# Substitutions in a minibinder against a Nocardiaceae protein

The target was the alternate-type signal peptide domain-containing protein from Nocardiaceae.

Target sequence: MNKQTKGAIAAGAAALLLAGGAGTMAAWNASSNVAGGAINSGKLSLAQEGATGWTVNGTAVSDIATYLAVPGDVIVYNAAFKIGAAGDNLEATLDVDEGSISGDLAAALDPEVTVTLNGAPLAGGVITDANDGQVVQAQVTFNFDASGTNYQNVDADLSDFTVTLTQQ

Starting binder sequence: NELLSRRRADGKRIVTRRVATSTITVIHDANSVEVRMSARIRIAPDEEWPRRLRERRRAAGGAAAPQ

Folding the sequences together gives this model.
């Protein structure tokens, strides 16, 4: 059963990632192209894993937009996703793009990004069915340093922090 | 908290969820899944910084020395 042998019914669509209890946009199963009676495609998914969210100085924060930072704060975003990868010949690439940090506060936050796969530092990012069920964890750390003189009454925007799983 | 869902001309489905000032967008098709996150980090008014830092030190450091 779990040998991932040829002959399994496979779908060619990525599943929708569910975020924070909003189950109405549940995972989208693969669509199929039926031609001649067989459907063969890889299945890729990223599903939220329990270590996702914001902390400030080690304490969980449910809504970072309501937290007002002060100098010396350490703000961390943790994102964890369980990988779905089904298919005997499936080869995919896992990529994490740290996005961009903008706004007048950005220079004071000194961001640092780390990424692990199955608990080890992410290397080449090649995903096969051997990685099915493994967790990718990404962490973005912002250290609020008030050494600058122009960081009063401003915001920082994190844009397009992205986790992508793409079939090759 | 609002969910917006649509299908792009290239056939990809895009779903956007906004929670306060944070946005999570999932874009997917048969061959890929992409999760994007955007957020805003805010600071306290600067006139509050000295007071908040003093209160944190008092709570962590205990009582003042007796006279």
């Amino acid at each position: 059963m779990n040998k991932q042998t040829k002959g399994a019914i496979a779908a060619g669509a990525a599943a929708l990632l569910l975020a924070g209890g909003a189950g109405t946009m549940a995972a989208w199963n693969a669509s199929s192209n039926v031609a001649g009676g067989a459907i063969n495609s890889g299945k890729l998914s990223l599903a939220q894993e329990g270590a996702t969210g914001w902390t400030v100085n080690g304490t969980a924060v449910s809504d970072i937009a309501t937290y007002l930072a002060v100098p010396g704060d350490v703000i961390v975003y943790n994102a964890a996703f369980k990988i779905g990868a089904a298919g005997d010949n499936l080869e995919a690439t896992l990529d994490v793009d740290e996005g961009s940090i903008s706004g007048d506060l950005a220079a004071a936050l000194d961001p640092e990004v780390t990424v692990t796969l199955n608990g080890a530092p992410l290397a080449g990012g090649v995903i096969t069915d051997a990685n099915d069920g493994q967790v990718v964890q990404a962490q973005v750390t912002f250290n609020f340093d008030a050494s600058g003189t122009n960081y009063q009454n401003v915001d920082a925007d994190l844009s397009d922090f992205t986790v992508t799983l793409t079939q090759q | 908290n609002e969910l917006l869902s649509r299908r792009r001309a290239d056939g990809k489905r895009i779903v956007t969820r906004r929670v306060a000032t944070s946005t999570i967008t999932v874009i997917h098709d048969a061959n890929s899944v992409e999760v994007r996150m955007s957020a805003r980090i805010r600071i306290a008014p600067d006139e509050e910084w000295p007071r908040r830092l003093r209160e944190r030190r008092r709570a962590a450091g205990g009582a003042a020395a007796p006279q």

All structures and binding outcomes were computed, and none was tested by experiment.

## 1. R17I, T21L, A30T and E34Q

The first variant combined binder substitutions R17I, T21L, A30T and E34Q, and predicted binding worsened. In the starting binder, loop residue T21 rested against target A65 and strand residue E34 against target T162 and T164, while R17 and A30 only grazed the target. The variant could not be placed reliably on the target, so no contact or single substitution could be blamed. The starting design remained the parent sequence.

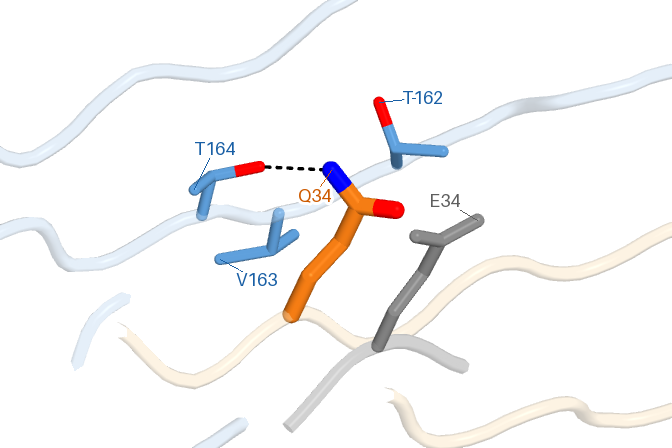
E34Q near target T162, V163 and T164, with the old side chain gray, the new one orange and target residues blue. Dashes in these pictures mark polar contacts in a single prediction; the text counts only contacts that most of the models share.

## 2. E34K

Of the parent sequence and the E34K variant, neither was clearly the better predicted binder. Lysine lay against target T162 and T164 as glutamate had, suggesting that these uncharged neighbors tolerated either charge. The pose shifted and salt bridges elsewhere rearranged. E34K was not kept.

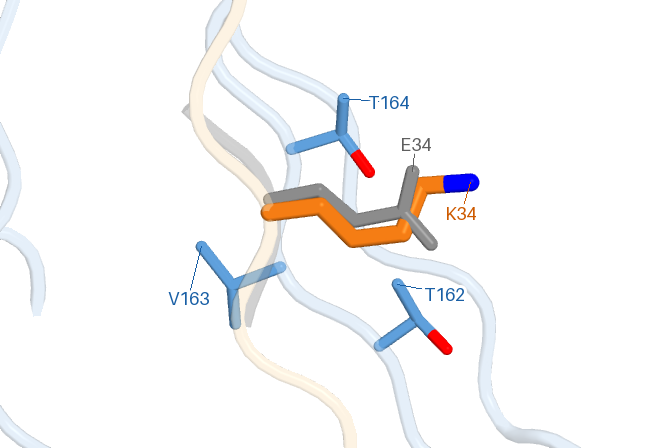
E34K beside target T162, V163 and T164.

## 3. I43S

By prediction, I43S appeared to boost binding. In the loop after the binder's fourth strand, isoleucine had contacted target A69, L105, F144, Y151 and V154. Serine still touched L105 and F144 and added hydrogen bonds to the backbone of target Y151, N153 and V154. Its small hydroxyl probably satisfied backbone groups that a hydrocarbon could not. This variant became the parent sequence.

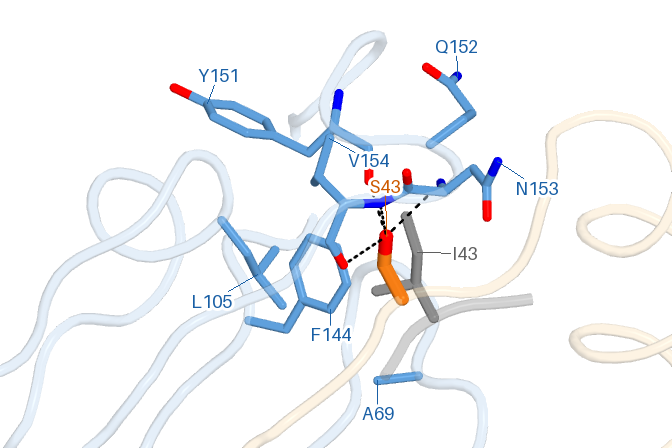
I43S among target L105, F144, Y151, N153 and V154.

## 4. L53R

For the L53R variant, the computed strength of binding persisted. Leucine in the binder's helix had touched target V70, whereas arginine found no lasting partner in a shifted pose. The leucine contact thus seemed dispensable, but L53R was not adopted.

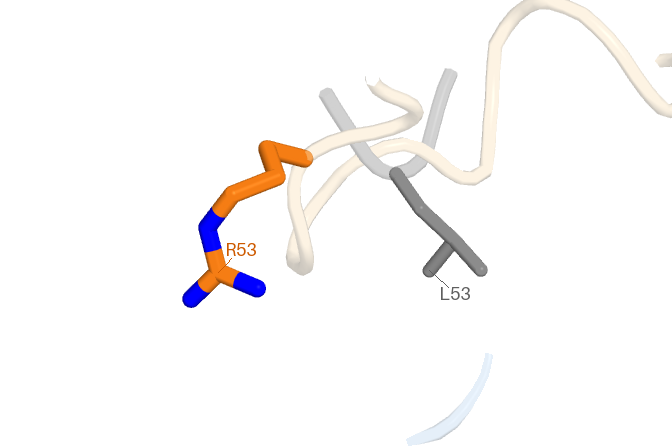
L53R with the old binder laid onto the new pose and no target residue near enough to draw.

## 5. T21G and M37Y

Together, T21G and M37Y strengthened predicted binding. Glycine gave up threonine's hydrogen bond to target D63 and its packing against target A65. On the fourth strand, tyrosine preserved methionine's contact with target Y77 and its backbone hydrogen bonds, and also leaned on target F161. The pose shifted, and this comparison alone could not assign the credit. Both substitutions entered the parent sequence.

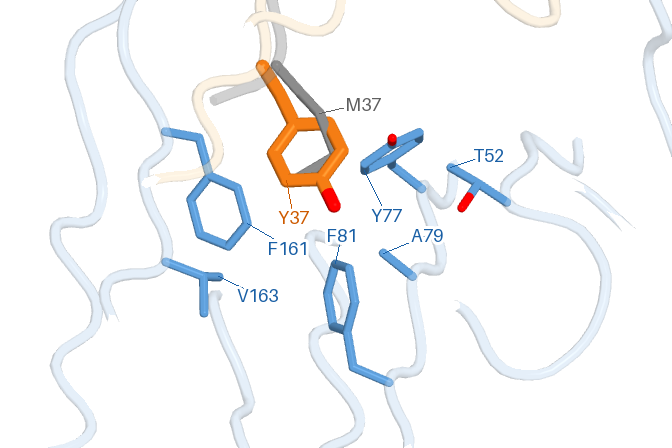
M37Y near target Y77, F81 and F161.

## 6. N31A and R42K

The variant with N31A and R42K showed essentially unchanged binding in the model. The backbone hydrogen bonds from binder position 31 to target Q167 and from position 42 to target A69 survived, as main-chain bonds often do. Lysine lost arginine's contact with target L68 and salt bridge with target D155, apparently at little cost. Neither substitution was kept.

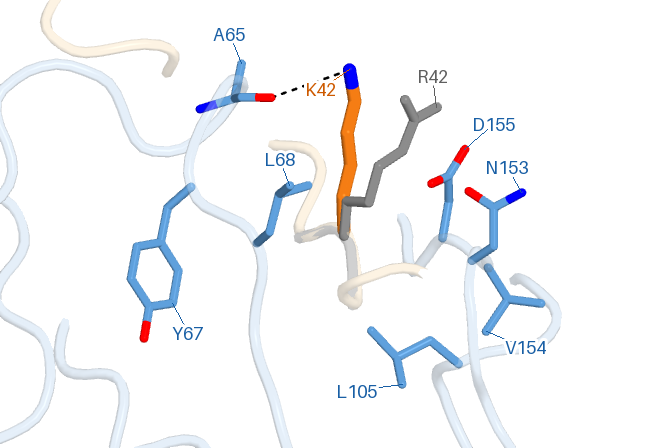
R42K near target L68 and D155.

## 7. Y37M

The next substitution was the reversal Y37M, and predicted binding improved. Methionine lay against target W54 and Y77, and in the shifted pose binder V35 reached target F81 while binder S38 bonded to the backbone of target D160. A flexible side chain may have fitted this aromatic patch better than a rigid ring.

This variant became the parent sequence. It differed from variant 3 only by T21G, so the net gain belonged to glycine. Its sparse contacts did not explain why, although it may have eased the turn of its loop.

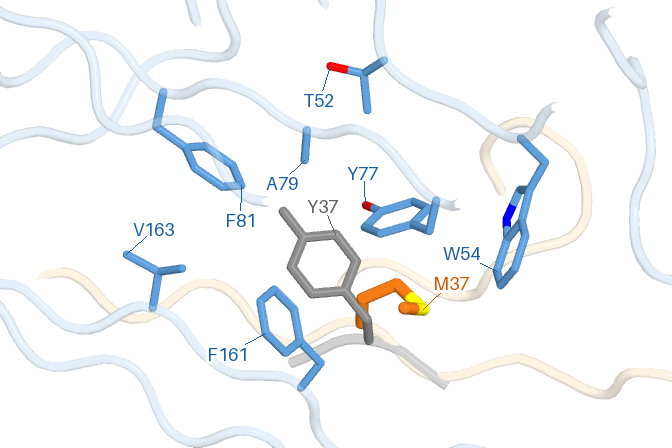
Y37M among target W54, Y77, F81 and F161.

## 8. I24Y and A44F

Between the parent sequence and the variant with I24Y and A44F, the prediction favored neither. Tyrosine on the third strand gained packing and a hydrogen bond with target Y77, and phenylalanine at loop position 44 added target V70. Meanwhile the binder's helix lost contacts, including the salt bridge from R56 to target D73, which may have offset the gains. The parent sequence stood.

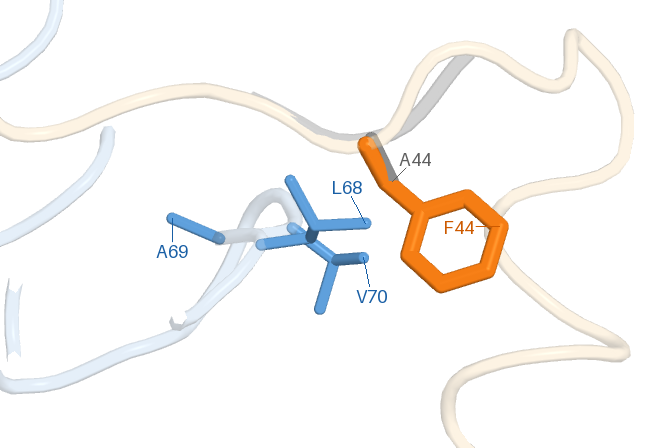
A44F beside target L68, A69 and V70.

## 9. D46A

In the calculation, D46A appeared neutral. Aspartate at the start of the binder's helix had hydrogen-bonded to target Q152, which alanine scarcely reached. Such bonds compete with water and often contribute little. The parent sequence was retained.

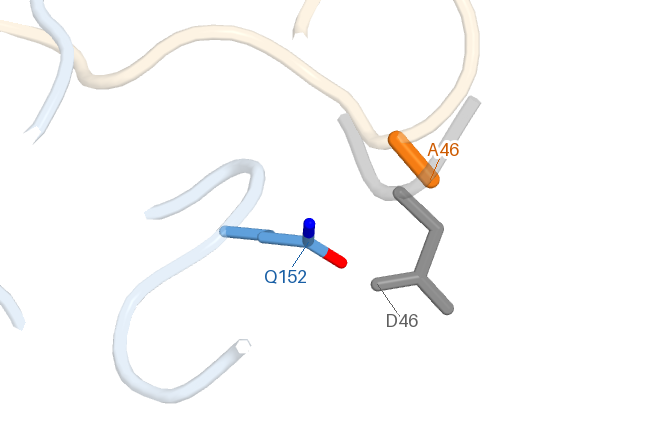
D46A beside target Q152.

## 10. A20K, D46A, R52L and L53R

For the variant with A20K, D46A, R52L and L53R, the predicted strength of binding grew. Loop residue K20 kept the backbone bond to target I64, while its longer side chain reached target S62 and the backbone of target T52. In the helix, A46 touched target T149 and Q152. L52 stayed against target V70 but lost arginine's hydrogen bonds to target Y67 and L68, and R53 traded contact with V70 for a bond to the backbone of target P71.

D46A and L53R had each been neutral in earlier backgrounds, which pointed to A20K, R52L or a joint effect. All four were carried forward.

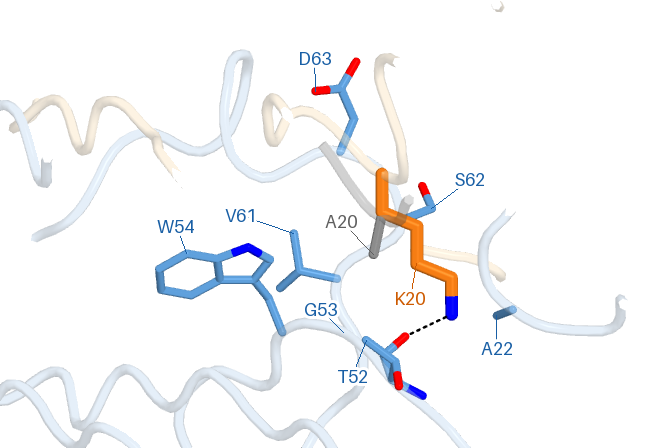
A20K near target T52, S62 and D63.

## 11. S43V

S43V weakened predicted binding. Valine fitted against target L105, F144 and V154 but lost serine's hydrogen bonds to the backbone of target Y151, N153 and V154. Both isoleucine and valine had now ranked below serine, supporting the inference that this site favored a small hydrogen-bond donor. Serine stayed.

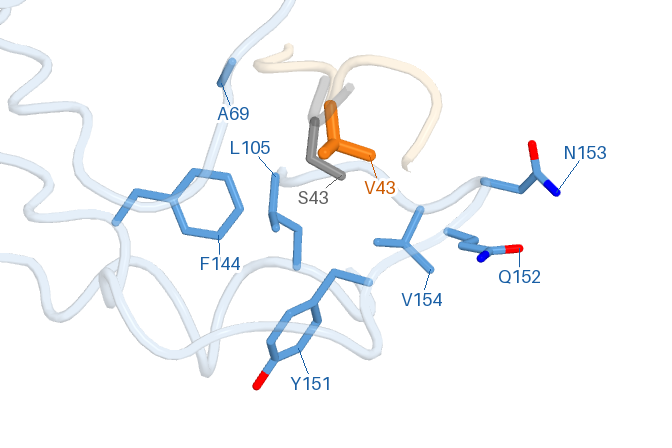
S43V among target L105, F144, Y151, N153 and V154.

## 12. R17Y, H28R, R42P and A46V

The variant with R17Y, H28R, R42P and A46V showed reduced binding in the model. Binder position 17 moved from target A19 to G23, A26 and A27, and position 28 left target A11, A15 and W28 for S31 and I39. Proline, generally a poor strand residue, kept the backbone bond to target A69 but lost target D155. Valine reproduced alanine's contacts, making the other substitutions likelier causes, though none was isolated. All were discarded.

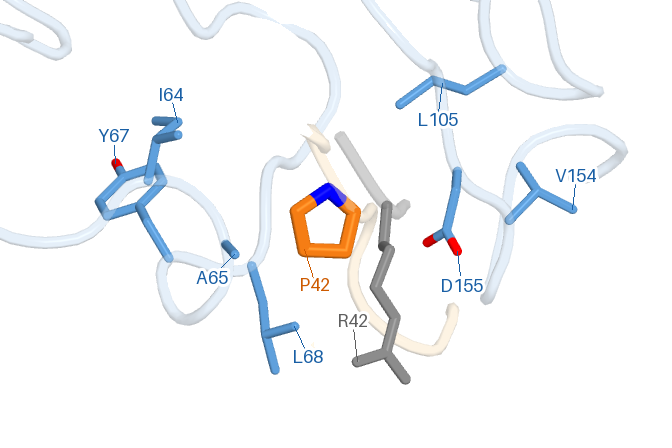
R42P near target A65, L68 and D155.

## 13. R17Y and M37L

Here the substitutions were R17Y and M37L, and predicted binding worsened. Tyrosine on the second strand lost arginine's contact with target A19 and found no stable replacement. Leucine retained target Y77 and F161 but not W54 or L158, perhaps because its branched side chain lacked methionine's reach. Either change could have been responsible, and neither was kept.

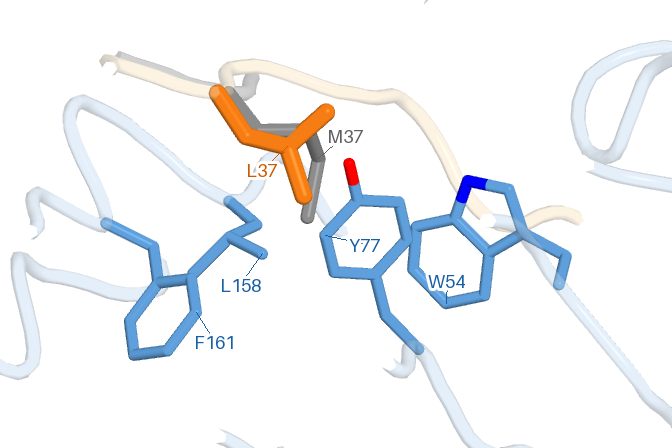
M37L among target W54, Y77, L158 and F161.

## 14. H28E and A39E

Of the parent sequence and the variant with H28E and A39E, the better predicted binder was by far the parent. Glutamate at binder position 28 lost histidine's packing against target A11, A15 and W28. On the fourth strand, E39 kept alanine's contacts with target W54 and L158 and even added target I64 and A65, but it brought a negative charge close to target D63. Repulsion and the cost of charge beside nonpolar surfaces were plausible causes, although the two substitutions were not separated. Both were rejected.

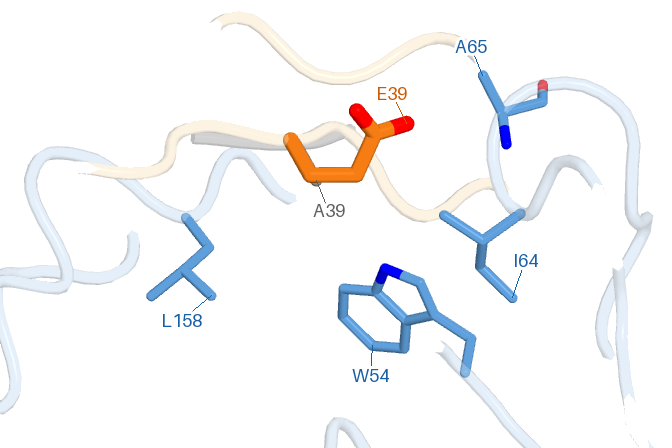
A39E among target W54, I64, A65 and L158.

## 15. R13D

As modelled, R13D appeared neutral. Neither side chain at this second-strand position engaged the target consistently, which probably explained the tolerance of a charge reversal. The parent sequence was unchanged.

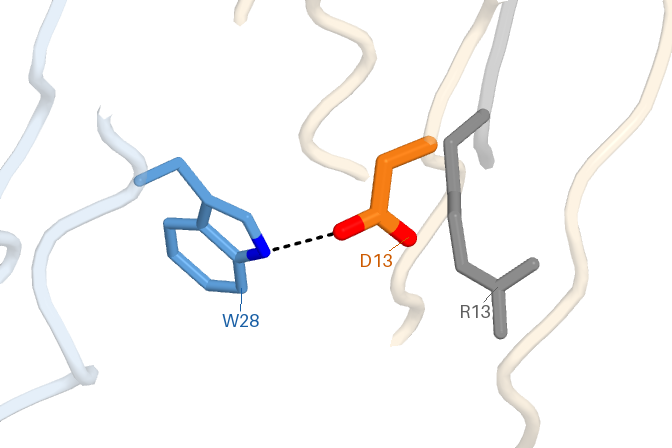
R13D with target W28.

## 16. E34G and L52Y

For the variant with E34G and L52Y, the predicted strength of binding shrank sharply. Glycine lost glutamate's packing against target T162, tyrosine lost leucine's contact with target V70, and the pose shifted. Since lysine had been tolerated at binder position 34, the loss of negative charge was an unlikely cause. Glycine may have loosened the strand, or tyrosine may have fitted poorly beside V70. Neither was kept.

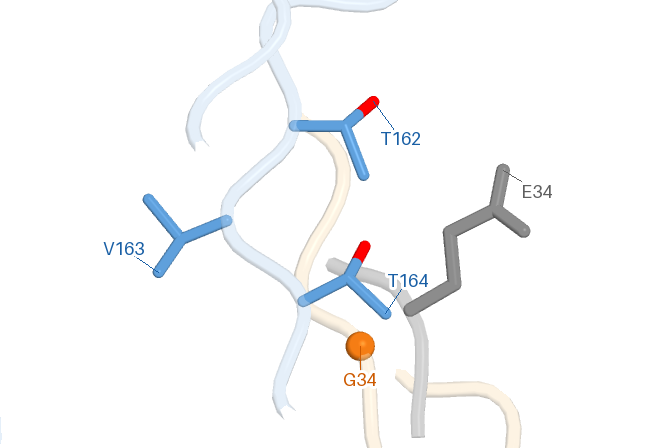
E34G beside target T162, V163 and T164.

## The final design and what the predictions favored

Variant 10 was the best design, with far better predicted binding than the start. It carried A20K, T21G, I43S, D46A, R52L and L53R.

Final binder sequence: NELLSRRRADGKRIVTRRVKGSTITVIHDANSVEVRMSARIRSAPAEEWPRLRRERRRAAGGAAAPQ

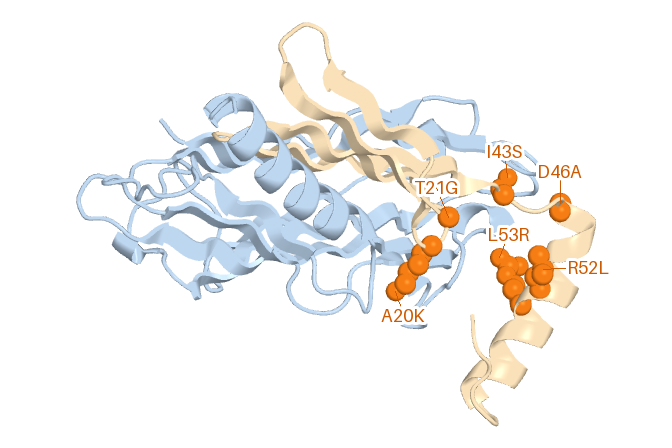
The final complex, with the target pale blue, the binder pale orange and side chains that differ from the start as orange spheres.

The predictions favored a binder whose fourth strand paired, backbone to backbone, with the target from A156 to L165. Nonpolar residues lined one face: binder V33 met target W28 and L46, while M37, A39 and I41 gathered around target W54. Methionine was preferred to tyrosine at position 37. Just beyond the strand, position 43 favored serine, which could bond to the target backbone, and in a separate loop glycine was preferred to threonine at 21. Binder H28 against target W28, and W49 and L52 against target V70, extended the interface, while K20, A46, L52 and R53 were favorable as a set.

Charge reversal was tolerated at binder positions 13 and 34, and extra aromatic bulk at 24 and 44 brought no net gain. The predictions argued most directly against branched nonpolar residues at 43. On the less certain evidence of combined substitutions, they also disfavored acidic residues at 28 and 39, glycine or proline within the pairing strand, leucine at 37, arginine at 28, and tyrosine at 17 or 52.